Engineer: The target is a thioredoxin-like fold domain-containing protein from Luminiphilus syltensis: MAIDAHSSEAQLLLVFSEQCGACQKFESEVGPIYGKTALAEAMPLTKITIEEWREGHHNLPYEELGPVFGTPTFIQIIDGKEVDRITGYTNDELFWLGVARMENRLGHSP

The starting nanobody, numbered sequentially rather than by an antibody scheme, is: QVQLVESGGGLVQAEGSLRLSCLVSGDVSFNNNIGWYRQAPGKQREFVARIGPRGRTKYADSVRGRFTISKDNSKKTLYLQMGSLQPEDTAVYYCRLYTYDNYWGQGTQVTVSS

Computed backbone of the complex, before any changes:
């Protein structure tokens, strides 16, 4: 189902740990370039630590978020609600494939 | 370097009003979610309000109807208009820019006397 990006606000939330090797690999491979993509305007990437996540949903302005069992976890949020996620990070190719699925949910700009 | 600088805090009587500002400077996009948190002594930091890149707002239940978040993109400045202030609103207020690296201000003290 495509969501009307004209009125919707989307973001990608990364729950990470500084001691996580896969998180560090994401940082080196994708972190520097995600913000340069056209997708980043429609779906900005924000990271929070797993510690901040555990401090509770009352400190996050989101609803209907599923539990996080490991890092990294990437959560697609549209209008404050989780609609998709990617668990783990193997390499940039698989990551971009996953975000392409998320981008399709946003639909085309008018 | 990126800096977020809050201002406008102070001492105010109950039922009074204050307007907080947060100036964002440095090589960073202001076209992101940006918001306010607060922390009272001995309590966990809590979310207050957020405004998105297209202007959608979200408020904590405890402040909805009394506080108004807004921004001025040309000045890279975030605002919080606080009305009907109560002693329970006493806290240090922080602005947060929801970029990849997440930036926080140093905070501004708001004290509401009874």

How does it sit?

Analyst: Every structure and binding outcome here is computed, not measured. The binder's CDR2 gathers around target Glu9, using backbone hydrogen bonds and a salt bridge from Arg50. CDR3 follows the target's Leu45–Lys47 strand, with binder Tyr100 reaching target Phe26 and Glu27. Framework residues Tyr37, Arg45 and Phe47 meet the target's Asn59 loop. This design is our first reference.

Engineer: How does R54L+G55K+Y100Q stack up against it?

Analyst: Far behind in predicted binding, with no reliable placement on the target. The step alters two CDR2 residues whose backbones bond to target Glu9 and removes the CDR3 ring lying against target Phe26, Leu45 and Lys47. Either disturbance could be responsible.

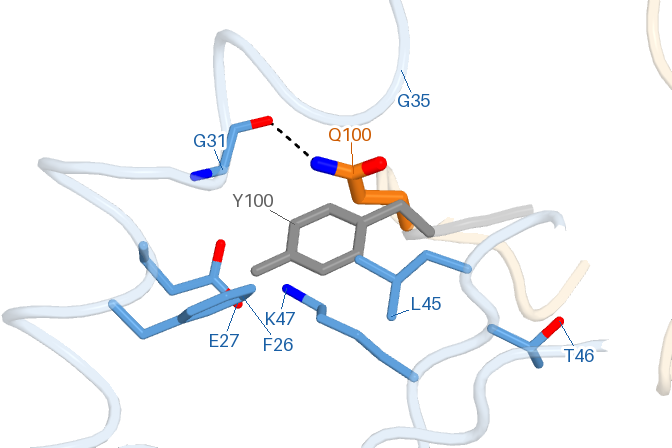
Y100Q near target Phe26, Glu27, Leu45 and Lys47, with the old side chain gray, the new one orange and target residues blue. The close-ups each come from a single predicted structure, whose polar contacts are dashed; the discussion ignores those that don't recur across predictions.

Engineer: What should Y98F in CDR3 do to target engagement?

Analyst: Probably strengthen it greatly, so it becomes the reference. Phenylalanine keeps the backbone bond and packing at target Thr46 and adds contact with target Pro61. Binder Asn33, Phe47 and Arg50 also gain hydrogen bonds. Shedding the hydroxyl may let the ring settle against the nonpolar proline.

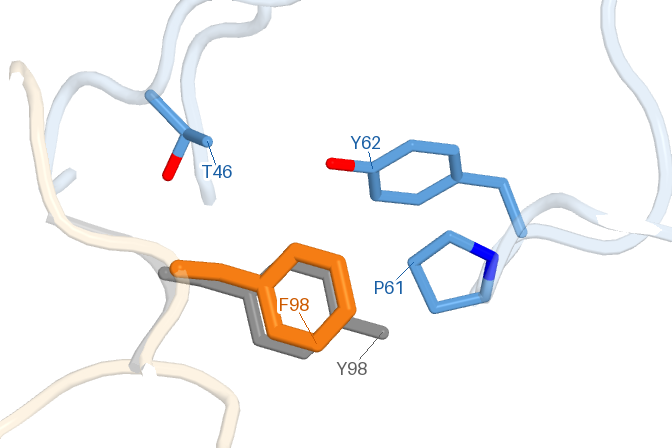
Y98F beside target Thr46, Pro61 and Tyr62.

Engineer: Would I regret ordering P53Y+R56L+T99A?

Analyst: No, predicted binding improves, and this is the new reference. In CDR2, proline rested against target Glu9; tyrosine also reaches Pro44 and bonds to the Ala10 and Ala42 backbones. Binder Leu56 gives up arginine's salt bridges to target Glu63 and Asp79 but keeps its packing. In CDR3, Ala99 makes a backbone bond to target Thr46, which threonine only grazed. No single change can claim the gain.

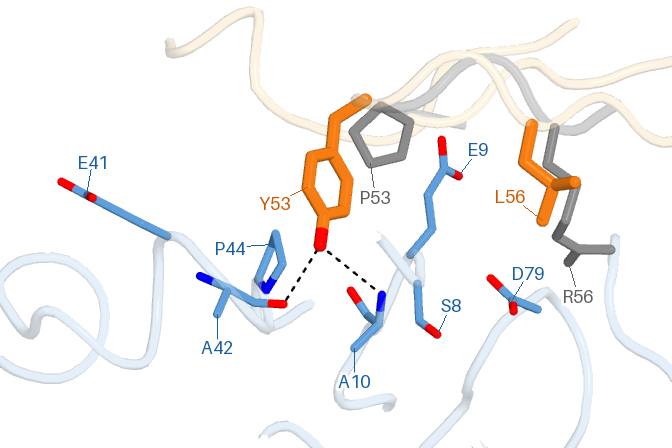
R56L and P53Y among target Glu9, Ala10, Ala42, Pro44 and Asp79.

Engineer: How does N31K+R50W+R96W compare with the reference?

Analyst: It is predicted to bind far worse. Lys31 in CDR1 gains a salt bridge to target Glu41, but the tryptophans forfeit bridges to target Glu9 and Glu52, leaving packing on Pro61 and Leu60. Binder Phe98 also loses its Thr46 backbone bond and Pro61 contact, so the bulky rings may displace their neighbours.

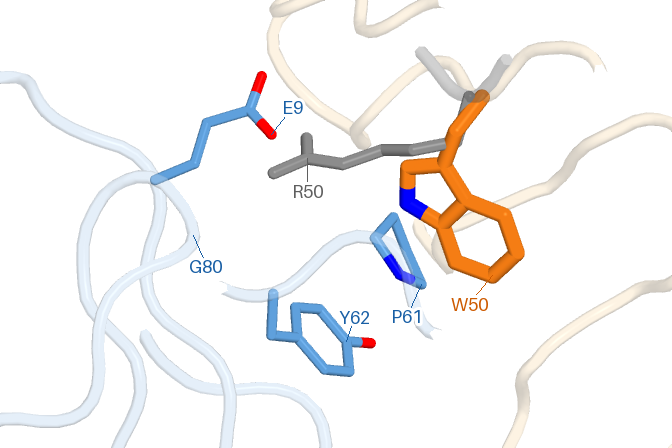
R50W near target Glu9, Pro61 and Tyr62.

Engineer: Predict the effect of N32Y+G52L+Y53W.

Analyst: Probably much weaker engagement. Binder Tyr32 and Leu52 press on target Pro44 and Glu9, which their predecessors only brushed. But Trp53 lacks tyrosine's bonds to target Ala10 and Ala42, and binder Arg50 loses its salt bridge. Crowding around CDR2 is plausible.

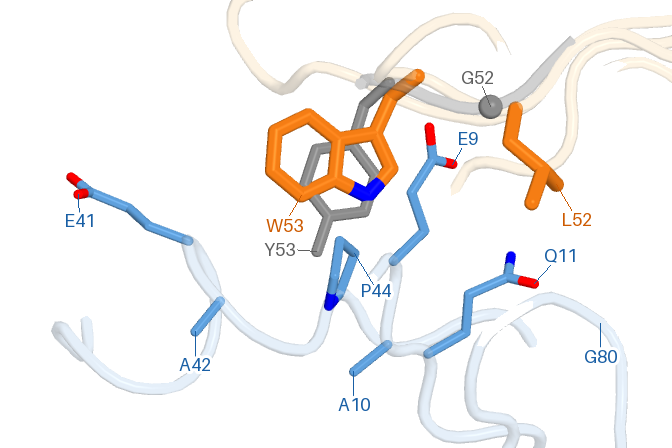
Y53W and G52L near target Glu9, Ala10, Ala42 and Pro44.

Engineer: Is N31K+G52Y+Y100W an order I'd regret?

Analyst: Probably; predicted binding falls sharply, and no dependable complex emerges. Tyrosine replaces a tiny glycine beside target Glu9, while tryptophan replaces the tyrosine bonded to target Glu27. Either ring might fit badly, and the CDR1 lysine can't be judged separately.

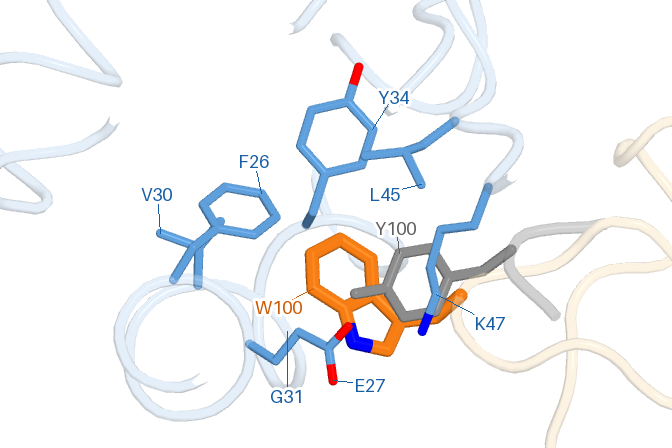
Y100W near target Phe26, Glu27, Leu45 and Lys47.

Engineer: Where does L56Q stand?

Analyst: Roughly level in predicted binding, so the reference keeps leucine. Glutamine retains the Glu9 contacts and trades packing on target Asp79 for hydrogen bonds to it and the Ser7 backbone. Binder Phe47 and Asn102 lose bonds elsewhere. This site seems to accept polar and nonpolar side chains.

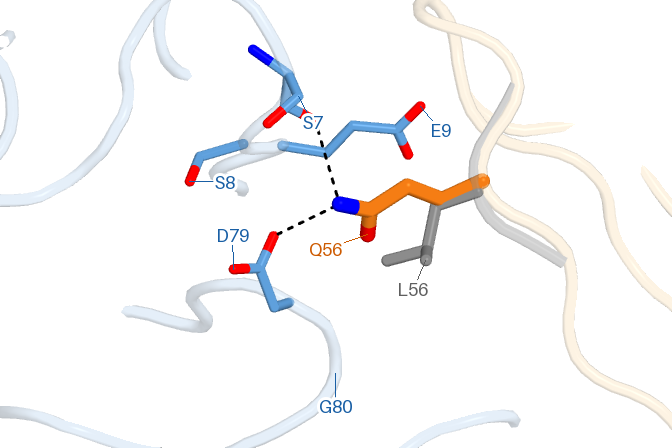
L56Q beside target Ser7, Glu9 and Asp79.

Engineer: What do you expect from N31V+N33A+L56F?

Analyst: Probably much weaker engagement. Binder Val31 remains peripheral, Ala33 drops the hydrogen bond to target Gln11, and Phe56 leaves target Asp79 for Ser7 and Ser8. Binder Phe30 gains packing, but Phe47, Phe98 and Asn102 lose hydrogen bonds, suggesting a shifted fit.

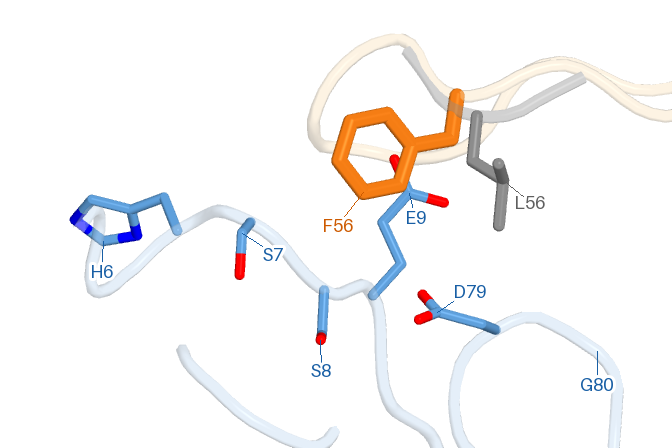
L56F near target Ser7, Ser8, Glu9 and Asp79.

Engineer: Would I be sorry to order N33A+G52A+L56W?

Analyst: Probably; binding is modelled as far worse. Binder Ala33 again gives up the Gln11 bond, Ala52 presses on target Glu9, and Trp56 exchanges target Asp79 for His6. Binder Tyr53 loses its hold on Glu9 and Ala10, perhaps because the added bulk pushes CDR2 aside.

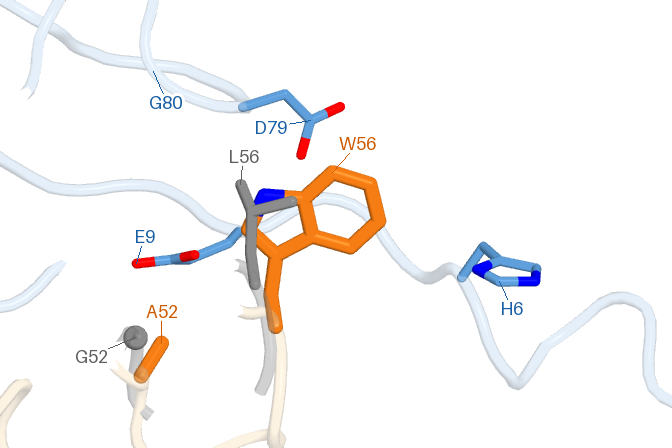
L56W and G52A near target His6, Glu9 and Asp79.

Engineer: How does Y53R+L56T+F98P measure up?

Analyst: Far behind in the predictions, with no trustworthy binding arrangement. The step removes the rings against target Pro44 and Pro61 and shortens the side chain at Asp79. Proline also lacks a backbone NH, which could disrupt pairing with target Thr46.

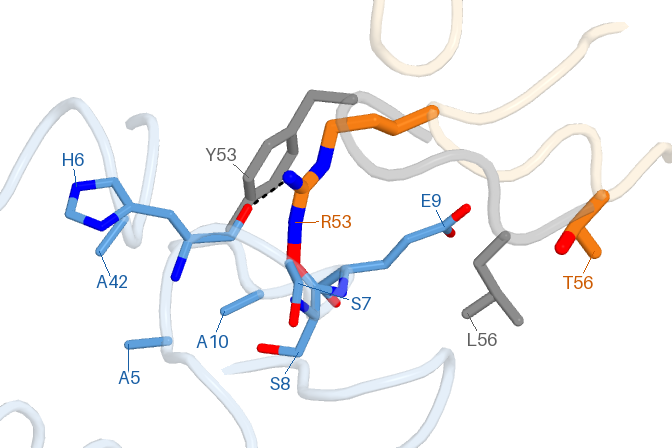
Y53R and L56T near target Ser7, Glu9, Ala10 and Ala42.

Engineer: What would Y53Q+R54P+F98W do?

Analyst: Probably weaken engagement greatly; again the binder has no convincing placement. Glutamine removes the ring at target Pro44, proline constrains a backbone that bonds to target Glu9, and tryptophan may be oversized between target Thr46 and Pro61. The cause remains unresolved.

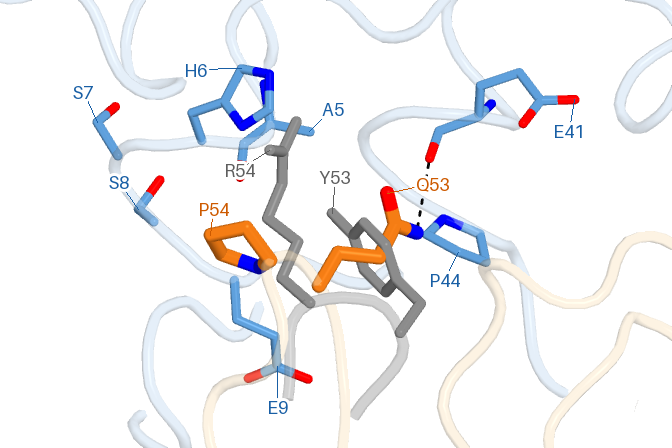
Y53Q and R54P near target Ser8, Glu9 and Pro44.

Engineer: Would I regret F98N alone?

Analyst: Probably; predicted binding drops steeply. Asparagine still touches target Thr46 but loses the backbone bond and the Pro61 packing. Binder Tyr37 and Phe47 also lose bonds to target Asn59. The phenyl ring seems to support both the CDR3 and framework contacts.

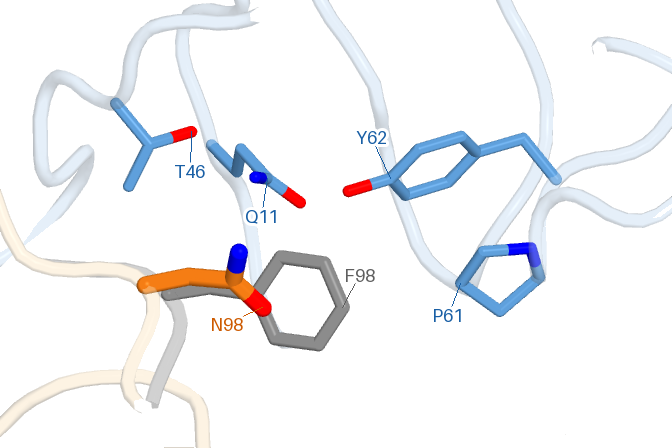
F98N among target Gln11, Thr46 and Pro61.

Engineer: How does N33M+R50S+D101P stack up?

Analyst: Ahead in predicted binding, making it the reference. Binder Met33 swaps the Gln11 hydrogen bond for packing on target Pro61 and Tyr62. Ser50 and Pro101 abandon salt bridges to target Glu9 and Lys47, while binder Tyr53 gains a backbone bond to Glu9 but leaves Ala10 and Pro44. Those bridges seem dispensable here, perhaps because exposed charges are well satisfied by water.

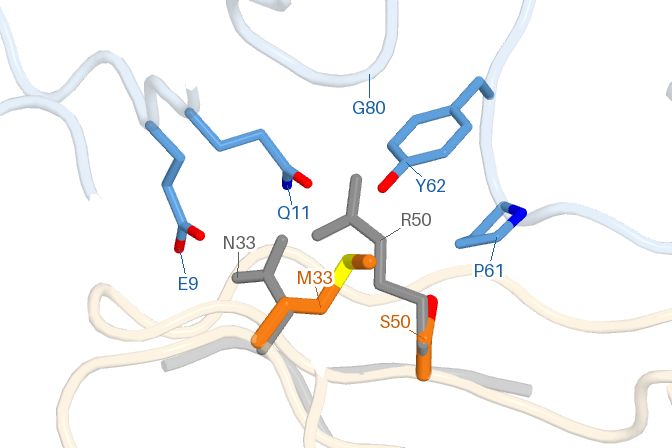
N33M and R50S near target Glu9, Gln11, Pro61 and Tyr62.

Engineer: What follows from F98T?

Analyst: Probably much weaker engagement. Threonine keeps the backbone bond to target Thr46 and adds a hydrogen bond to Gln11, but loses Pro61. As with asparagine, framework bonds to target Asn59 disappear. An extra polar contact apparently can't replace the ring.

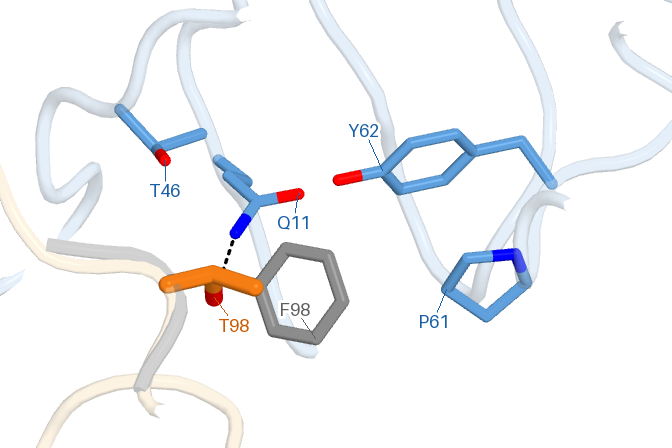
F98T among target Gln11, Thr46 and Pro61.

Engineer: Would I regret the reversion M33N?

Analyst: Not really; predicted binding is about unchanged, and methionine stays. Asparagine loses target Tyr62, keeps Pro61 and recovers the Gln11 bond. That suggests the earlier gain owes more to R50S, D101P or both.

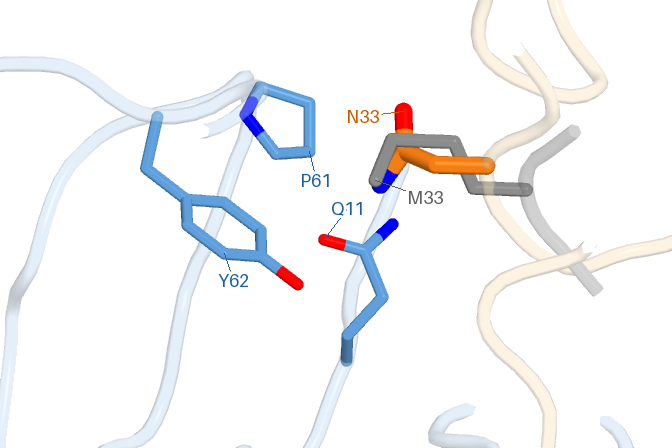
M33N beside target Gln11, Pro61 and Tyr62.

Engineer: How does Y53F compare?

Analyst: Roughly level in predicted binding, so tyrosine stays. Phenylalanine keeps the backbone bond to target Glu9 while losing the packing there and the bond to Ala42. The hydroxyl appears to contribute little in this design.

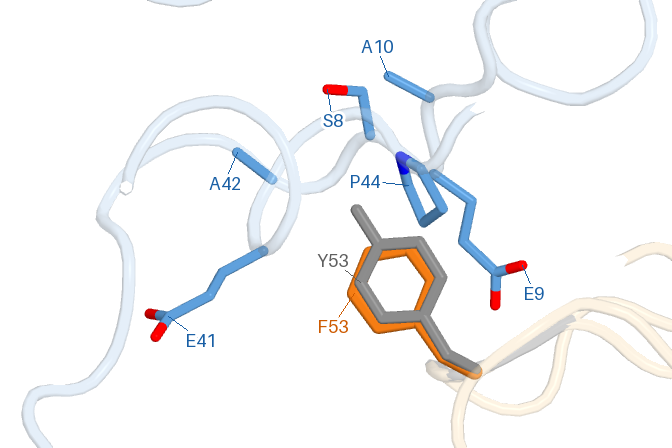
Y53F near target Glu9, Ala42 and Pro44.

Engineer: What is the likely consequence of A99V?

Analyst: Probably weaker engagement, so alanine stays. Both make the backbone bond to target Thr46, and binder Met33 and Lys58 even gain contacts. The contacts don't explain the decline, though a branched side chain may fit less comfortably.

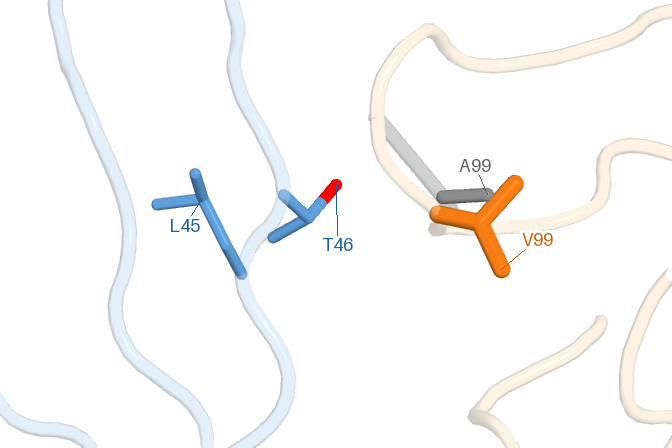
A99V beside target Leu45 and Thr46.

Engineer: Which design comes out best overall?

Analyst: The one carrying N33M+R50S+P53Y+R56L+Y98F+T99A+D101P, with a confidently modelled interface and far better predicted binding than the start: QVQLVESGGGLVQAEGSLRLSCLVSGDVSFNNMIGWYRQAPGKQREFVASIGYRGLTKYADSVRGRFTISKDNSKKTLYLQMGSLQPEDTAVYYCRLFAYPNYWGQGTQVTVSS

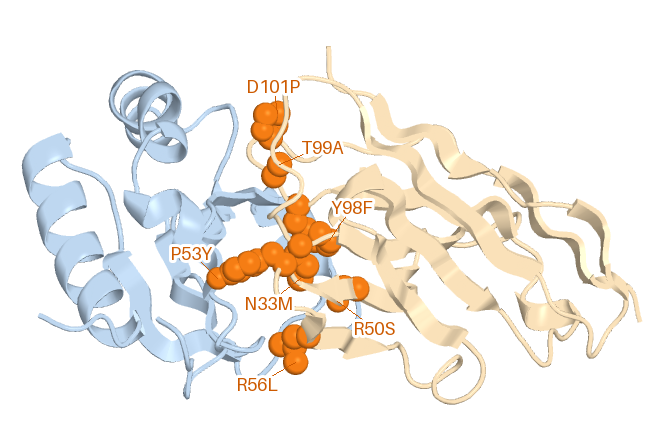
The whole final complex, with the target pale blue, the binder pale orange and side chains that differ from the start as orange spheres.

Engineer: So what does this target want from a binder?

Analyst: The predictions favor a CDR2 backbone wrapped around target Glu9, a CDR3 paired with the Thr46 strand, and framework Tyr37, Arg45 and Phe47 holding target Asn59. The clearest side-chain preference is phenylalanine at binder position 98, against target Pro61, with alanine preferred to valine at 99. Binder Tyr100 against target Phe26 and Glu27, and the salt bridges from binder Arg96 to Glu52 and Lys58 to Glu63, persist throughout the accepted changes or return by the end, though none is tested alone.

There is latitude elsewhere on the binder: tyrosine or phenylalanine at 53, leucine or glutamine at 56, and methionine or asparagine at 33. Serine at 50 and proline at 101 are favored together over the original charged residues. The predictions argue most firmly against small polar residues at 98. Enlarging Gly52, putting large rings at 56, and replacing Arg54, Gly55 or Tyr100 also look risky, but that evidence comes only from combined changes.